The binder covers a surface on an Inovirus Gp2 family protein from Rhodobacterales, where the target's N-terminal helix lies beside a stretch near its C-terminus. Nonpolar side chains fill the middle of this patch, and charged ones line its rim.

Target sequence, possibly one domain of the protein: MIQSALKHFYLRHPVPNPINITLTQKQVVDGQRIDDEISSANFRHFRNLLNSHLFGNAYKRHGRQLAMLVVRENGAWHRHHIHAIIEKPDHLTIEEFIALVLDCWTKTRFGYREHHFEQPTTQERKTGWLNYLLKKRSKDDLASSIDWANSTCFERR

Starting binder: MSERERREGLEMALAEGAVRFFFRASRLTREELDDAVREFYETMADARRKGLNPELVAEIERLGRKQIEVAYRRAAEREAARR

A model of the two together, with the target as the first chain:
Amino acid sequence: MIQSALKHFYLRHPVPNPINITLTQKQVVDGQRIDDEISSANFRHFRNLLNSHLFGNAYKRHGRQLAMLVVRENGAWHRHHIHAIIEKPDHLTIEEFIALVLDCWTKTRFGYREHHFEQPTTQERKTGWLNYLLKKRSKDDLASSIDWANSTCFERR
Amino acid sequence: MSERERREGLEMALAEGAVRFFFRASRLTREELDDAVREFYETMADARRKGLNPELVAEIERLGRKQIEVAYRRAAEREAARR
Repeated sequence: MIQSALKHFYLRHPVPNPINITLTQKQVVDGQRIDDEISSANFRHFRNLLNSHLFGNAYKRHGRQLAMLVVRENGAWHRHHIHAIIEKPDHLTIEEFIALVLDCWTKTRFGYREHHFEQPTTQERKTGWLNYLLKKRSKDDLASSIDWANSTCFERR
Repeated sequence: MSERERREGLEMALAEGAVRFFFRASRLTREELDDAVREFYETMADARRKGLNPELVAEIERLGRKQIEVAYRRAAEREAARR
């Protein structure tokens, strides 16, 4: 029931100009091991860097920002992946946007350089990626995998 | 419309409302959050009185407790940053 509700909710509030991005995280930094709380705080730092670069005071004072849906992959692997759908601003090419995303990500304490991205061009690809993200692949339930605080796909810019 | 269909419709509405709350909660001021949290738990109590699926209600409450804790922490952080 929750998975169906989330899917329907996202389809009414989709990320515009969506880019599917997989970002990777360092497991331990200065003796501190990553967990869900640290991962969420690290992504918030990334989100602040990216939006501040793009929008400056419009972000800081008025909350103008890119729409995102953020899903953490948790499991037995030593490296946690972040799977995100992130809005690409109209004025950047995909190449410029990805370069900016990686620059911001690697400036964060836990951001690792390994990544993957895809620009979905059809509704079938957009839906397939959403189903993949919402699918229970790890042993964690779906709702504990969503980074709700960083998933800003409801915010208008 | 059958009783089963009505109950399933109420359960979907409950789940959709919860998803909206989960996404919005961390953006609310502390005062707005106090009101939203009260409404959330009142909605859960009402769902139980109506005999809605108890596993669904319990799952929503569990997730809600996690998100409420995060939301209050975020609100406190924003208040401190304004100083």

This 83-residue minibinder meets the target with its first and third helices. The structures here are computed, so every effect on binding is a prediction rather than a measurement. Each design edits the parent sequence, meaning the best binder so far.

## Design 1: positions 16 and 20

What do Glu16Asp and Arg20Tyr do in the binder's first helix?

Prediction: The pair is computed to be neutral, and the parent sequence stays. The shorter Asp16 only grazes target Ala5, which Glu16 rests against. Tyr20 keeps the contact with target Phe9 and removes a positive charge near target Arg12, without net benefit.

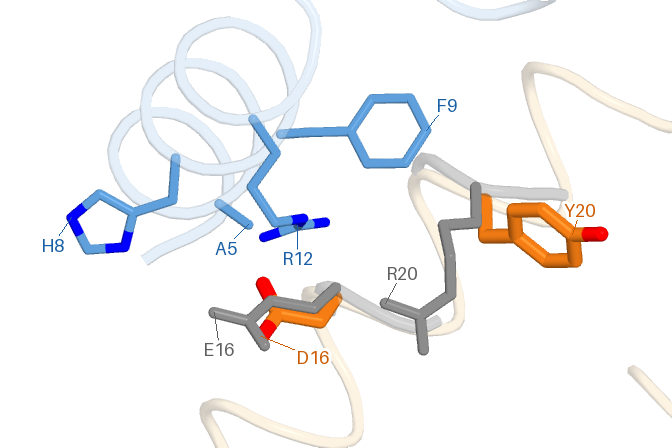
Arg20Tyr and Glu16Asp, with old side chains gray, new ones orange, and target Ala5, Phe9 and Arg12 blue. Throughout, dashed lines are the polar contacts of just the one model drawn; the discussion ignores those that don't recur across predictions.

## Design 2: position 23

How does Phe23Trp fare in the first helix?

Prediction: It is expected to be harmless but no improvement, and is not kept. The larger ring retains target Trp148 and Phe154 and reaches Glu155, while leaving Leu6, Phe9, Ile146 and Ser151. Extra bulk seems to shift the packing without improving it.

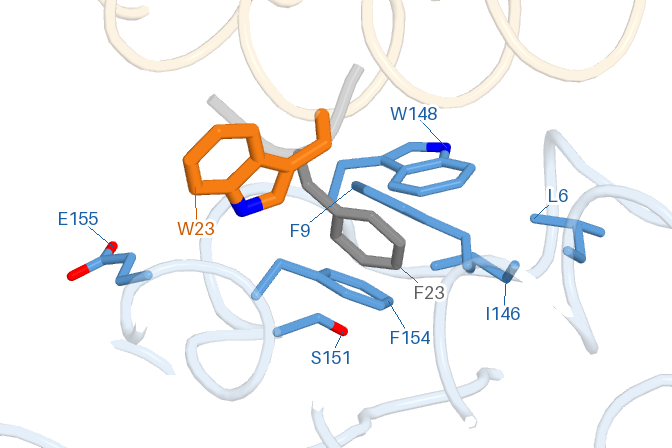
Phe23Trp among target Leu6, Phe9, Trp148 and Phe154.

## Design 3: positions 12 and 19

What follows from pairing Met12His with Val19Met?

Prediction: Modelled binding hardly changes, so neither edit is retained. His12 only brushes the target's N-terminal helix, where Met12 lies against Met1 and Ala5. The longer Met19 trades target Ala5 for Ile2 and Trp148, so gains and losses may cancel.

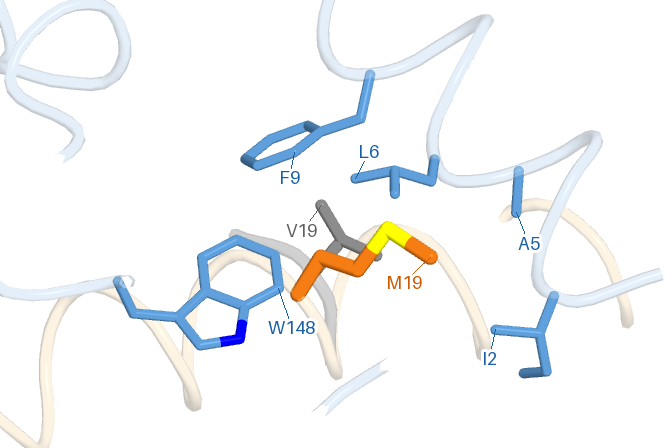
Val19Met beside target Ile2, Ala5, Leu6, Phe9 and Trp148.

## Design 4: position 74

What does Arg74Trp do in the third helix?

Prediction: It is predicted to improve binding greatly and enters the parent sequence. Arg74 holds a positive charge against target Arg44. Tryptophan keeps that contact and also reaches target Ala149, probably replacing repulsion with a broad, neutral face well suited to lying against arginine.

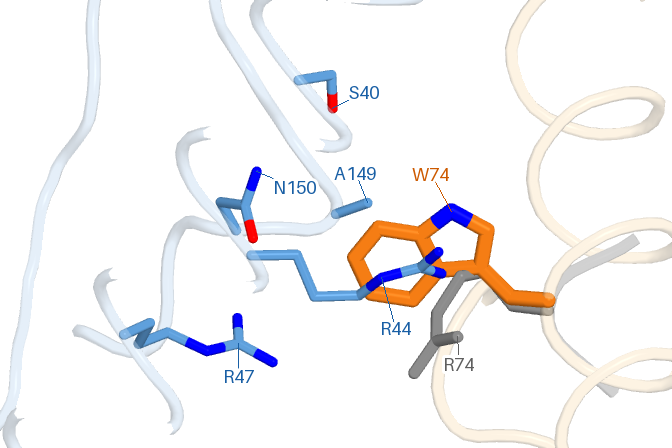
Arg74Trp near target Arg44, Arg47 and Ala149.

## Design 5: position 73

Does reversing the neighboring charge with Arg73Glu matter?

Prediction: The edit is computed to make little difference and is left behind. The salt bridge to target Glu37 disappears, and Glu73 finds no lasting partner, while binder Trp74 gains contact with target Arg47. That bridge appears dispensable.

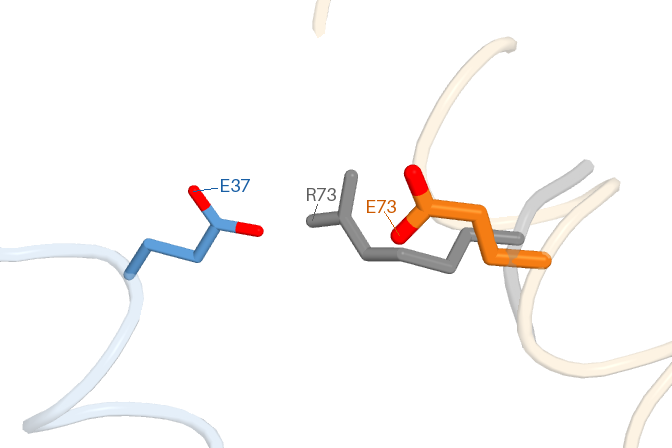
Arg73Glu with target Glu37.

## Design 6: positions 27 and 63

What happens with Arg27His and Leu63Glu, one on each contacting helix?

Prediction: Together they are predicted to be helpful, and both carry forward. Arg27 bridges to target Glu155 and hydrogen-bonds to the backbone of Ala149 and Ser151, but sits near positive Arg47; His27 touches the target only lightly. Glu63 gives up leucine's contact with target Ile2, keeps Ala143 and gains a hydrogen bond to Trp148. Either that bond or reduced repulsion could contribute.

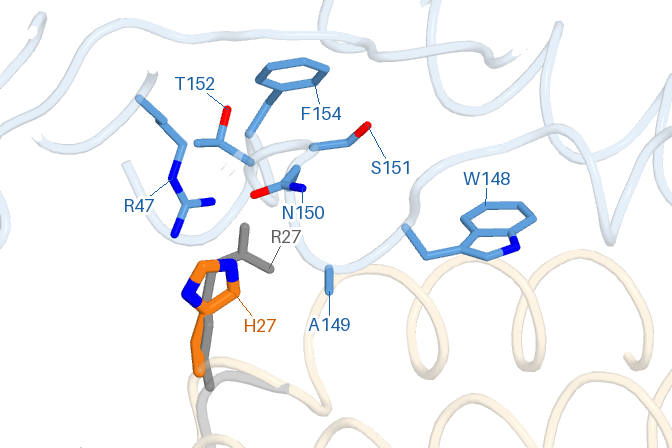
Arg27His near target Arg47, Ala149, Ser151 and Thr152.

## Design 7: position 26

How does the first helix respond to Ser26Trp?

Prediction: This edit is predicted to impair binding severely and is dropped. Ser26 sits against target Ala149, whereas the tryptophan design cannot be placed reliably on the target. Lack of room is plausible, though there are no dependable new contacts to confirm it.

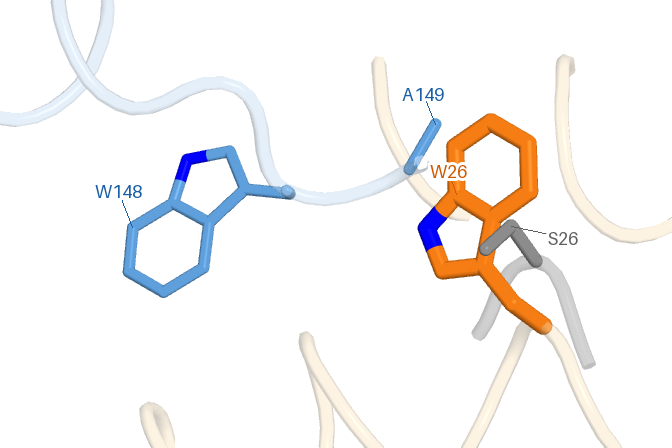
Ser26Trp with target Trp148 and Ala149.

## Design 8: position 74

What is the effect of the reversion Trp74Arg?

Prediction: It is computed to be unfavorable, so Trp74 stays. Arginine loses the ring's contacts with target Ala149 and Asn150 and brings positive charge close to Arg44 and Arg47. A new salt bridge between binder Arg62 and target Asp141 evidently does not compensate.

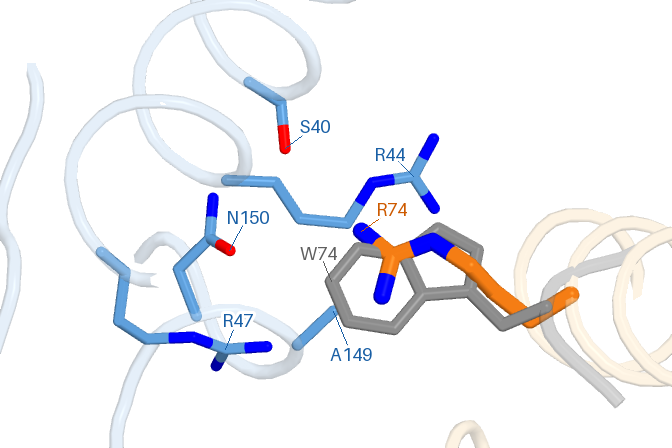
Trp74Arg beside target Arg44, Arg47, Ala149 and Asn150.

## Design 9: position 24

What does Arg24Lys change in the first helix?

Prediction: Expected binding is about the same, and the parent sequence stands. Arg24 skims target Glu155 and Arg156, while lysine settles against Phe154. Both are flexible and positive, and this edge of the interface seems to accept either.

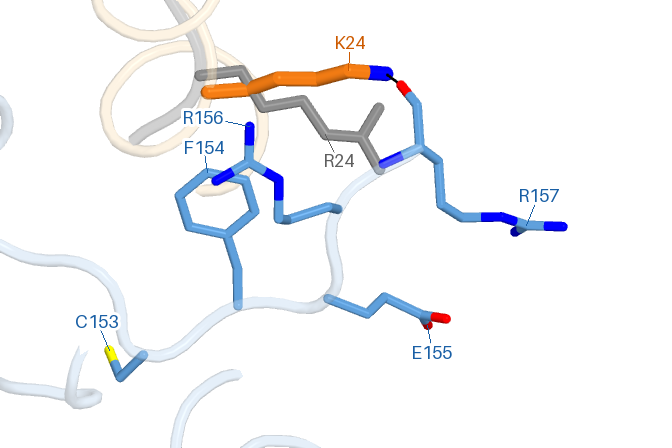
Arg24Lys near target Phe154, Glu155 and Arg156.

## Design 10: positions 24 and 59

How do Arg24His and Glu59Asp fare together?

Prediction: They are predicted to be harmless, with no gain to carry forward. His24 lies against target Phe154 and Arg156, a closer fit than arginine makes. In the third helix, the shorter Asp59 nearly loses contact with target Ile2. The effects may be small or may offset each other.

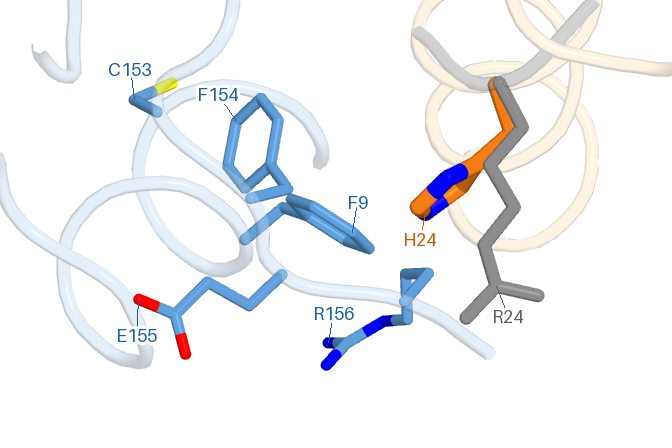
Arg24His beside target Phe154, Glu155 and Arg156.

## Design 11: positions 24 and 77

What comes of combining Arg24Gln with Glu77Ala?

Prediction: The combination is predicted to be harmful and is discarded. Gln24 makes only a glancing contact, now with target Phe154, and Ala77 cannot form glutamate's salt bridge to target Arg44. Since position 24 tolerates other edits, the lost bridge is the likelier cause, although it is not tested alone.

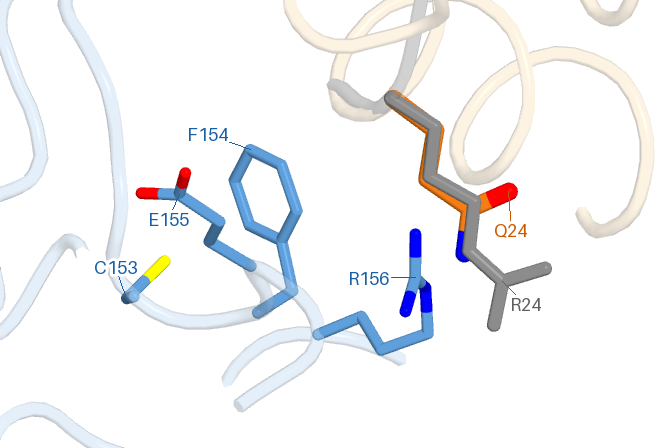
Arg24Gln near target Phe154, Glu155 and Arg156.

## Design 12: position 22

What does Phe22Leu do in the first helix?

Prediction: It is computed to be favorable and joins the parent sequence. Both side chains rest on target Trp148, but with leucine, binder Glu59 contacts target Asp141 and binder Arg62 forms a salt bridge to it. The smaller residue may let the third helix settle differently.

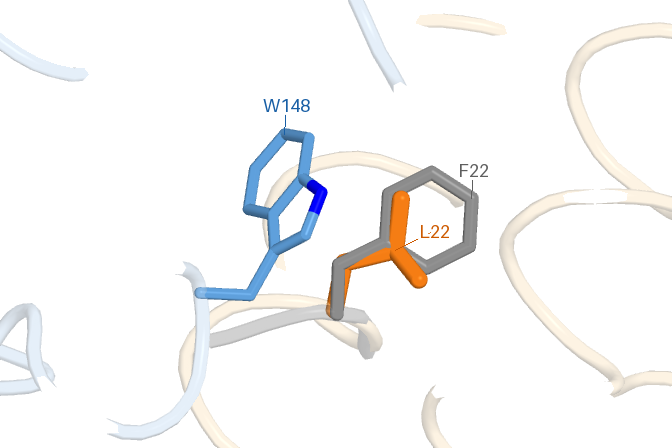
Phe22Leu against target Trp148.

## Design 13: positions 8 and 63

What happens when Glu8His accompanies Glu63Ile?

Prediction: The pair is predicted to impair binding and is not adopted. Either residue at position 8 scarcely reaches target Met1. Ile63 keeps target Ala143 but loses the packing and hydrogen bond with Trp148, and other binder contacts with target Met1, Ile2 and Asp141 lapse. Position 63 seems the more likely source.

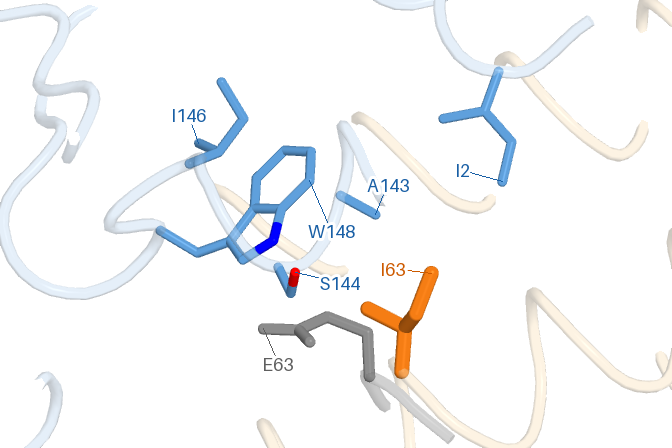
Glu63Ile near target Ile2, Ala143 and Trp148.

## Design 14: positions 63 and 77

How do Glu63Lys and Glu77Asp affect the third helix's fit?

Prediction: The computed effect is unfavorable, so both glutamates remain. Asp77 preserves the salt bridge to target Arg44. Lys63 forms one with target Asp141 but leaves Trp148, as does binder Val19. The new charge pair may be a poor exchange for those contacts, though the two edits are not separated.

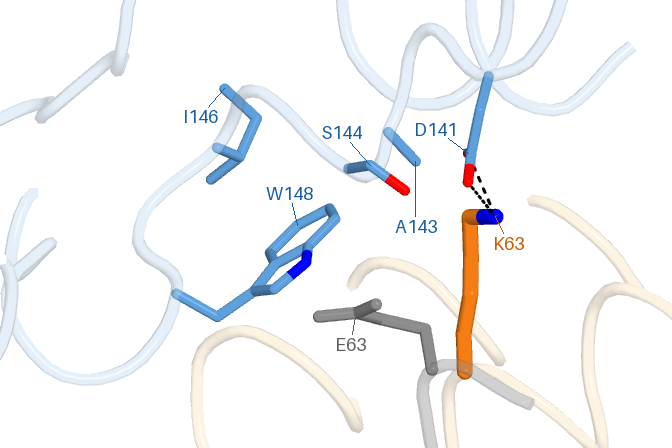
Glu63Lys with target Asp141, Ala143 and Trp148.

## Design 15: position 63

What does Glu63Arg do alone?

Prediction: It is expected to be harmful, and the parent sequence is unchanged. Arg63 touches target Ala143 but lacks glutamate's bond to Trp148, and binder Arg62 loses its bridge to target Asp141. New hydrogen bonds from the first helix to target His8 and Ala149 apparently fall short of making up for this.

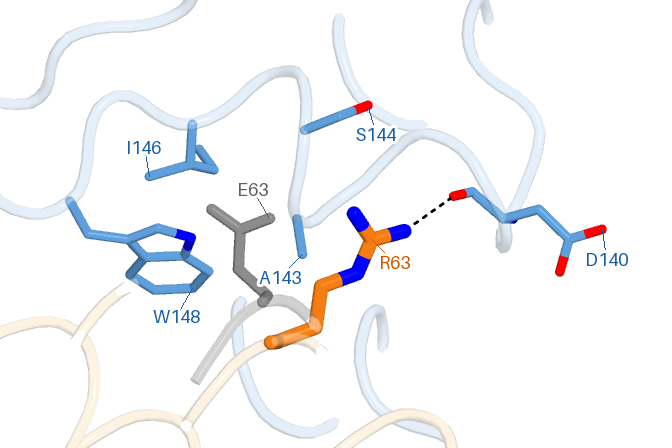
Glu63Arg near target Asp140, Ala143 and Trp148.

## Design 16: position 63

What if Glu63Leu restores the starting residue?

Prediction: The reversion is predicted to impair binding, so Glu63 stays. Leucine holds target Ala143 but not Trp148, and binder Val19 also loses Trp148. This comparison isolates a benefit of glutamate, plausibly because it can accept a hydrogen bond from the tryptophan ring's NH, which leucine, isoleucine, lysine and arginine side chains cannot.

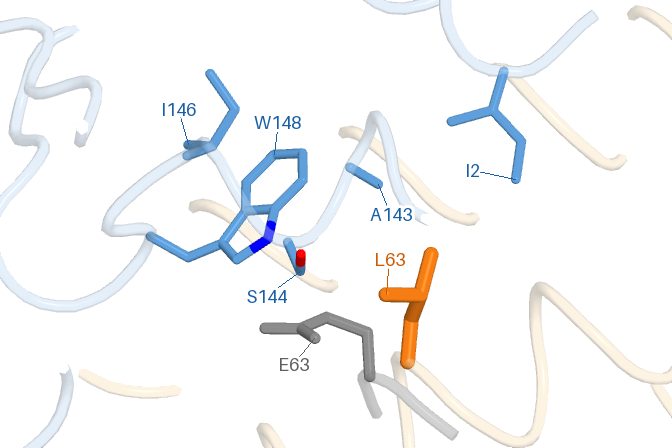
Glu63Leu beside target Ile2, Ala143 and Trp148.

## Design 17: positions 27 and 56

What results from His27Asn with Leu56Tyr?

Prediction: The pair is computed to be strongly unfavorable and is set aside. Asn27 exchanges light contacts around target Ser151 for a faint one with Arg47. Tyr56 keeps target Met1 but loses Ile2, and binder Glu63 no longer packs against target Trp148. The bulkier tyrosine might displace the third helix, but the contacts do not clearly explain so large an effect.

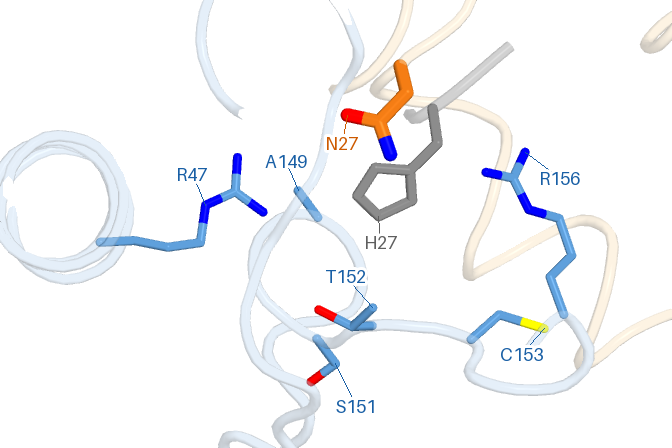
His27Asn near target Arg47, Ala149, Ser151 and Thr152.

## Design 18: position 62

How does Arg62Gly fare in the third helix?

Prediction: It is predicted to be harmful, and Arg62 is retained. Glycine removes the salt bridge to target Asp141, and binder Glu59 also parts from that residue. Glycine tends to destabilize helices, which could add to the cost.

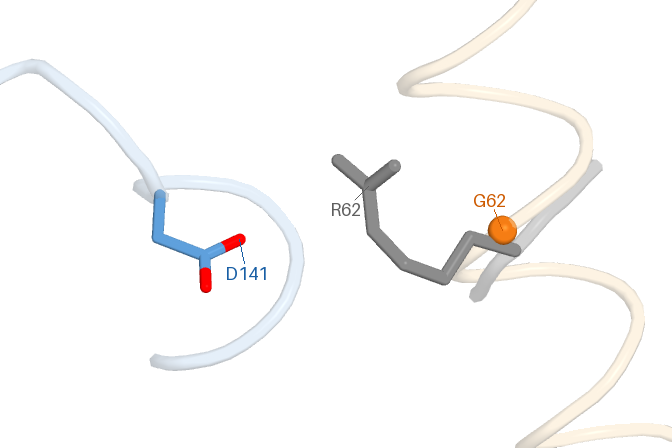
Arg62Gly with target Asp141.

## Design 19: position 23

What does Phe23Leu do in the first helix?

Prediction: It is predicted to improve binding and is kept. Leucine retains target Leu6, Phe9, Trp148, Ser151 and Cys153, losing Leu69 but adding Tyr10 and Thr152. Binder His27 gains a hydrogen bond to the backbone of target Ser151, and the backbone of binder Trp74 gains one to target Arg44. Binder Met12 and Ala15 lose their contacts, suggesting that the smaller side chain lets the binder reseat.

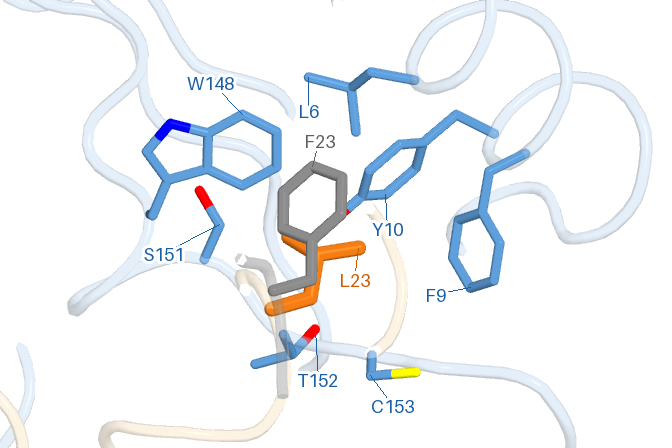
Phe23Leu among target Leu6, Phe9, Tyr10, Trp148 and Cys153.

## What does this target want from a binder?

The best design carries Phe22Leu, Phe23Leu, Arg27His, Leu63Glu and Arg74Trp. It is predicted to bind far better than the starting binder, and its interface is modelled with confidence.

Final sequence: MSERERREGLEMALAEGAVRFLLRASHLTREELDDAVREFYETMADARRKGLNPELVAEIEREGRKQIEVAYRWAAEREAARR

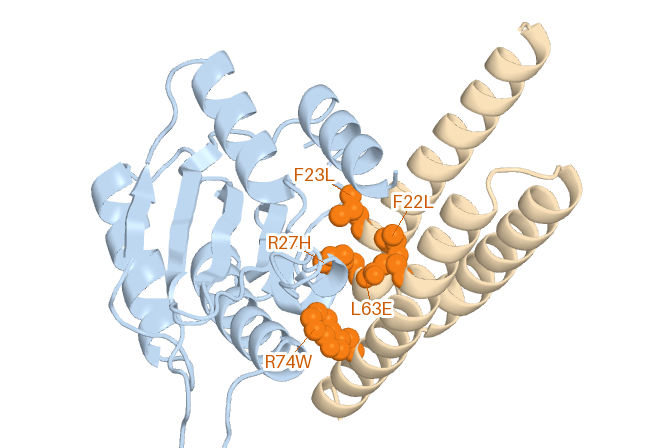
The final complex, with the target pale blue, the binder pale orange and side chains that differ from the start as orange spheres.

The predictions favor a core of moderately sized nonpolar side chains on the first helix. Binder Val19, Leu22 and Leu23 gather around target Trp148, with Val19 and Leu23 also covering target Leu6 and Phe9. Leucine is preferred to phenylalanine at both 22 and 23. Beside this core, the small Ser26 and the polar His27 hydrogen-bond to the target's backbone.

On the third helix, they favor glutamate at 63 as a hydrogen-bond partner for target Trp148, and tryptophan at 74 against target Arg44, Ala149 and Asn150. Opposite charges at the rim also appear useful, with binder Arg62 facing target Asp141 and binder Glu77 facing target Arg44. Binder positions 24 and 73 seem more forgiving.

The predictions argue against tryptophan at 26, arginine at 74, glycine at 62, nonpolar or positive replacements at 63, and the combination of Asn27 with Tyr56.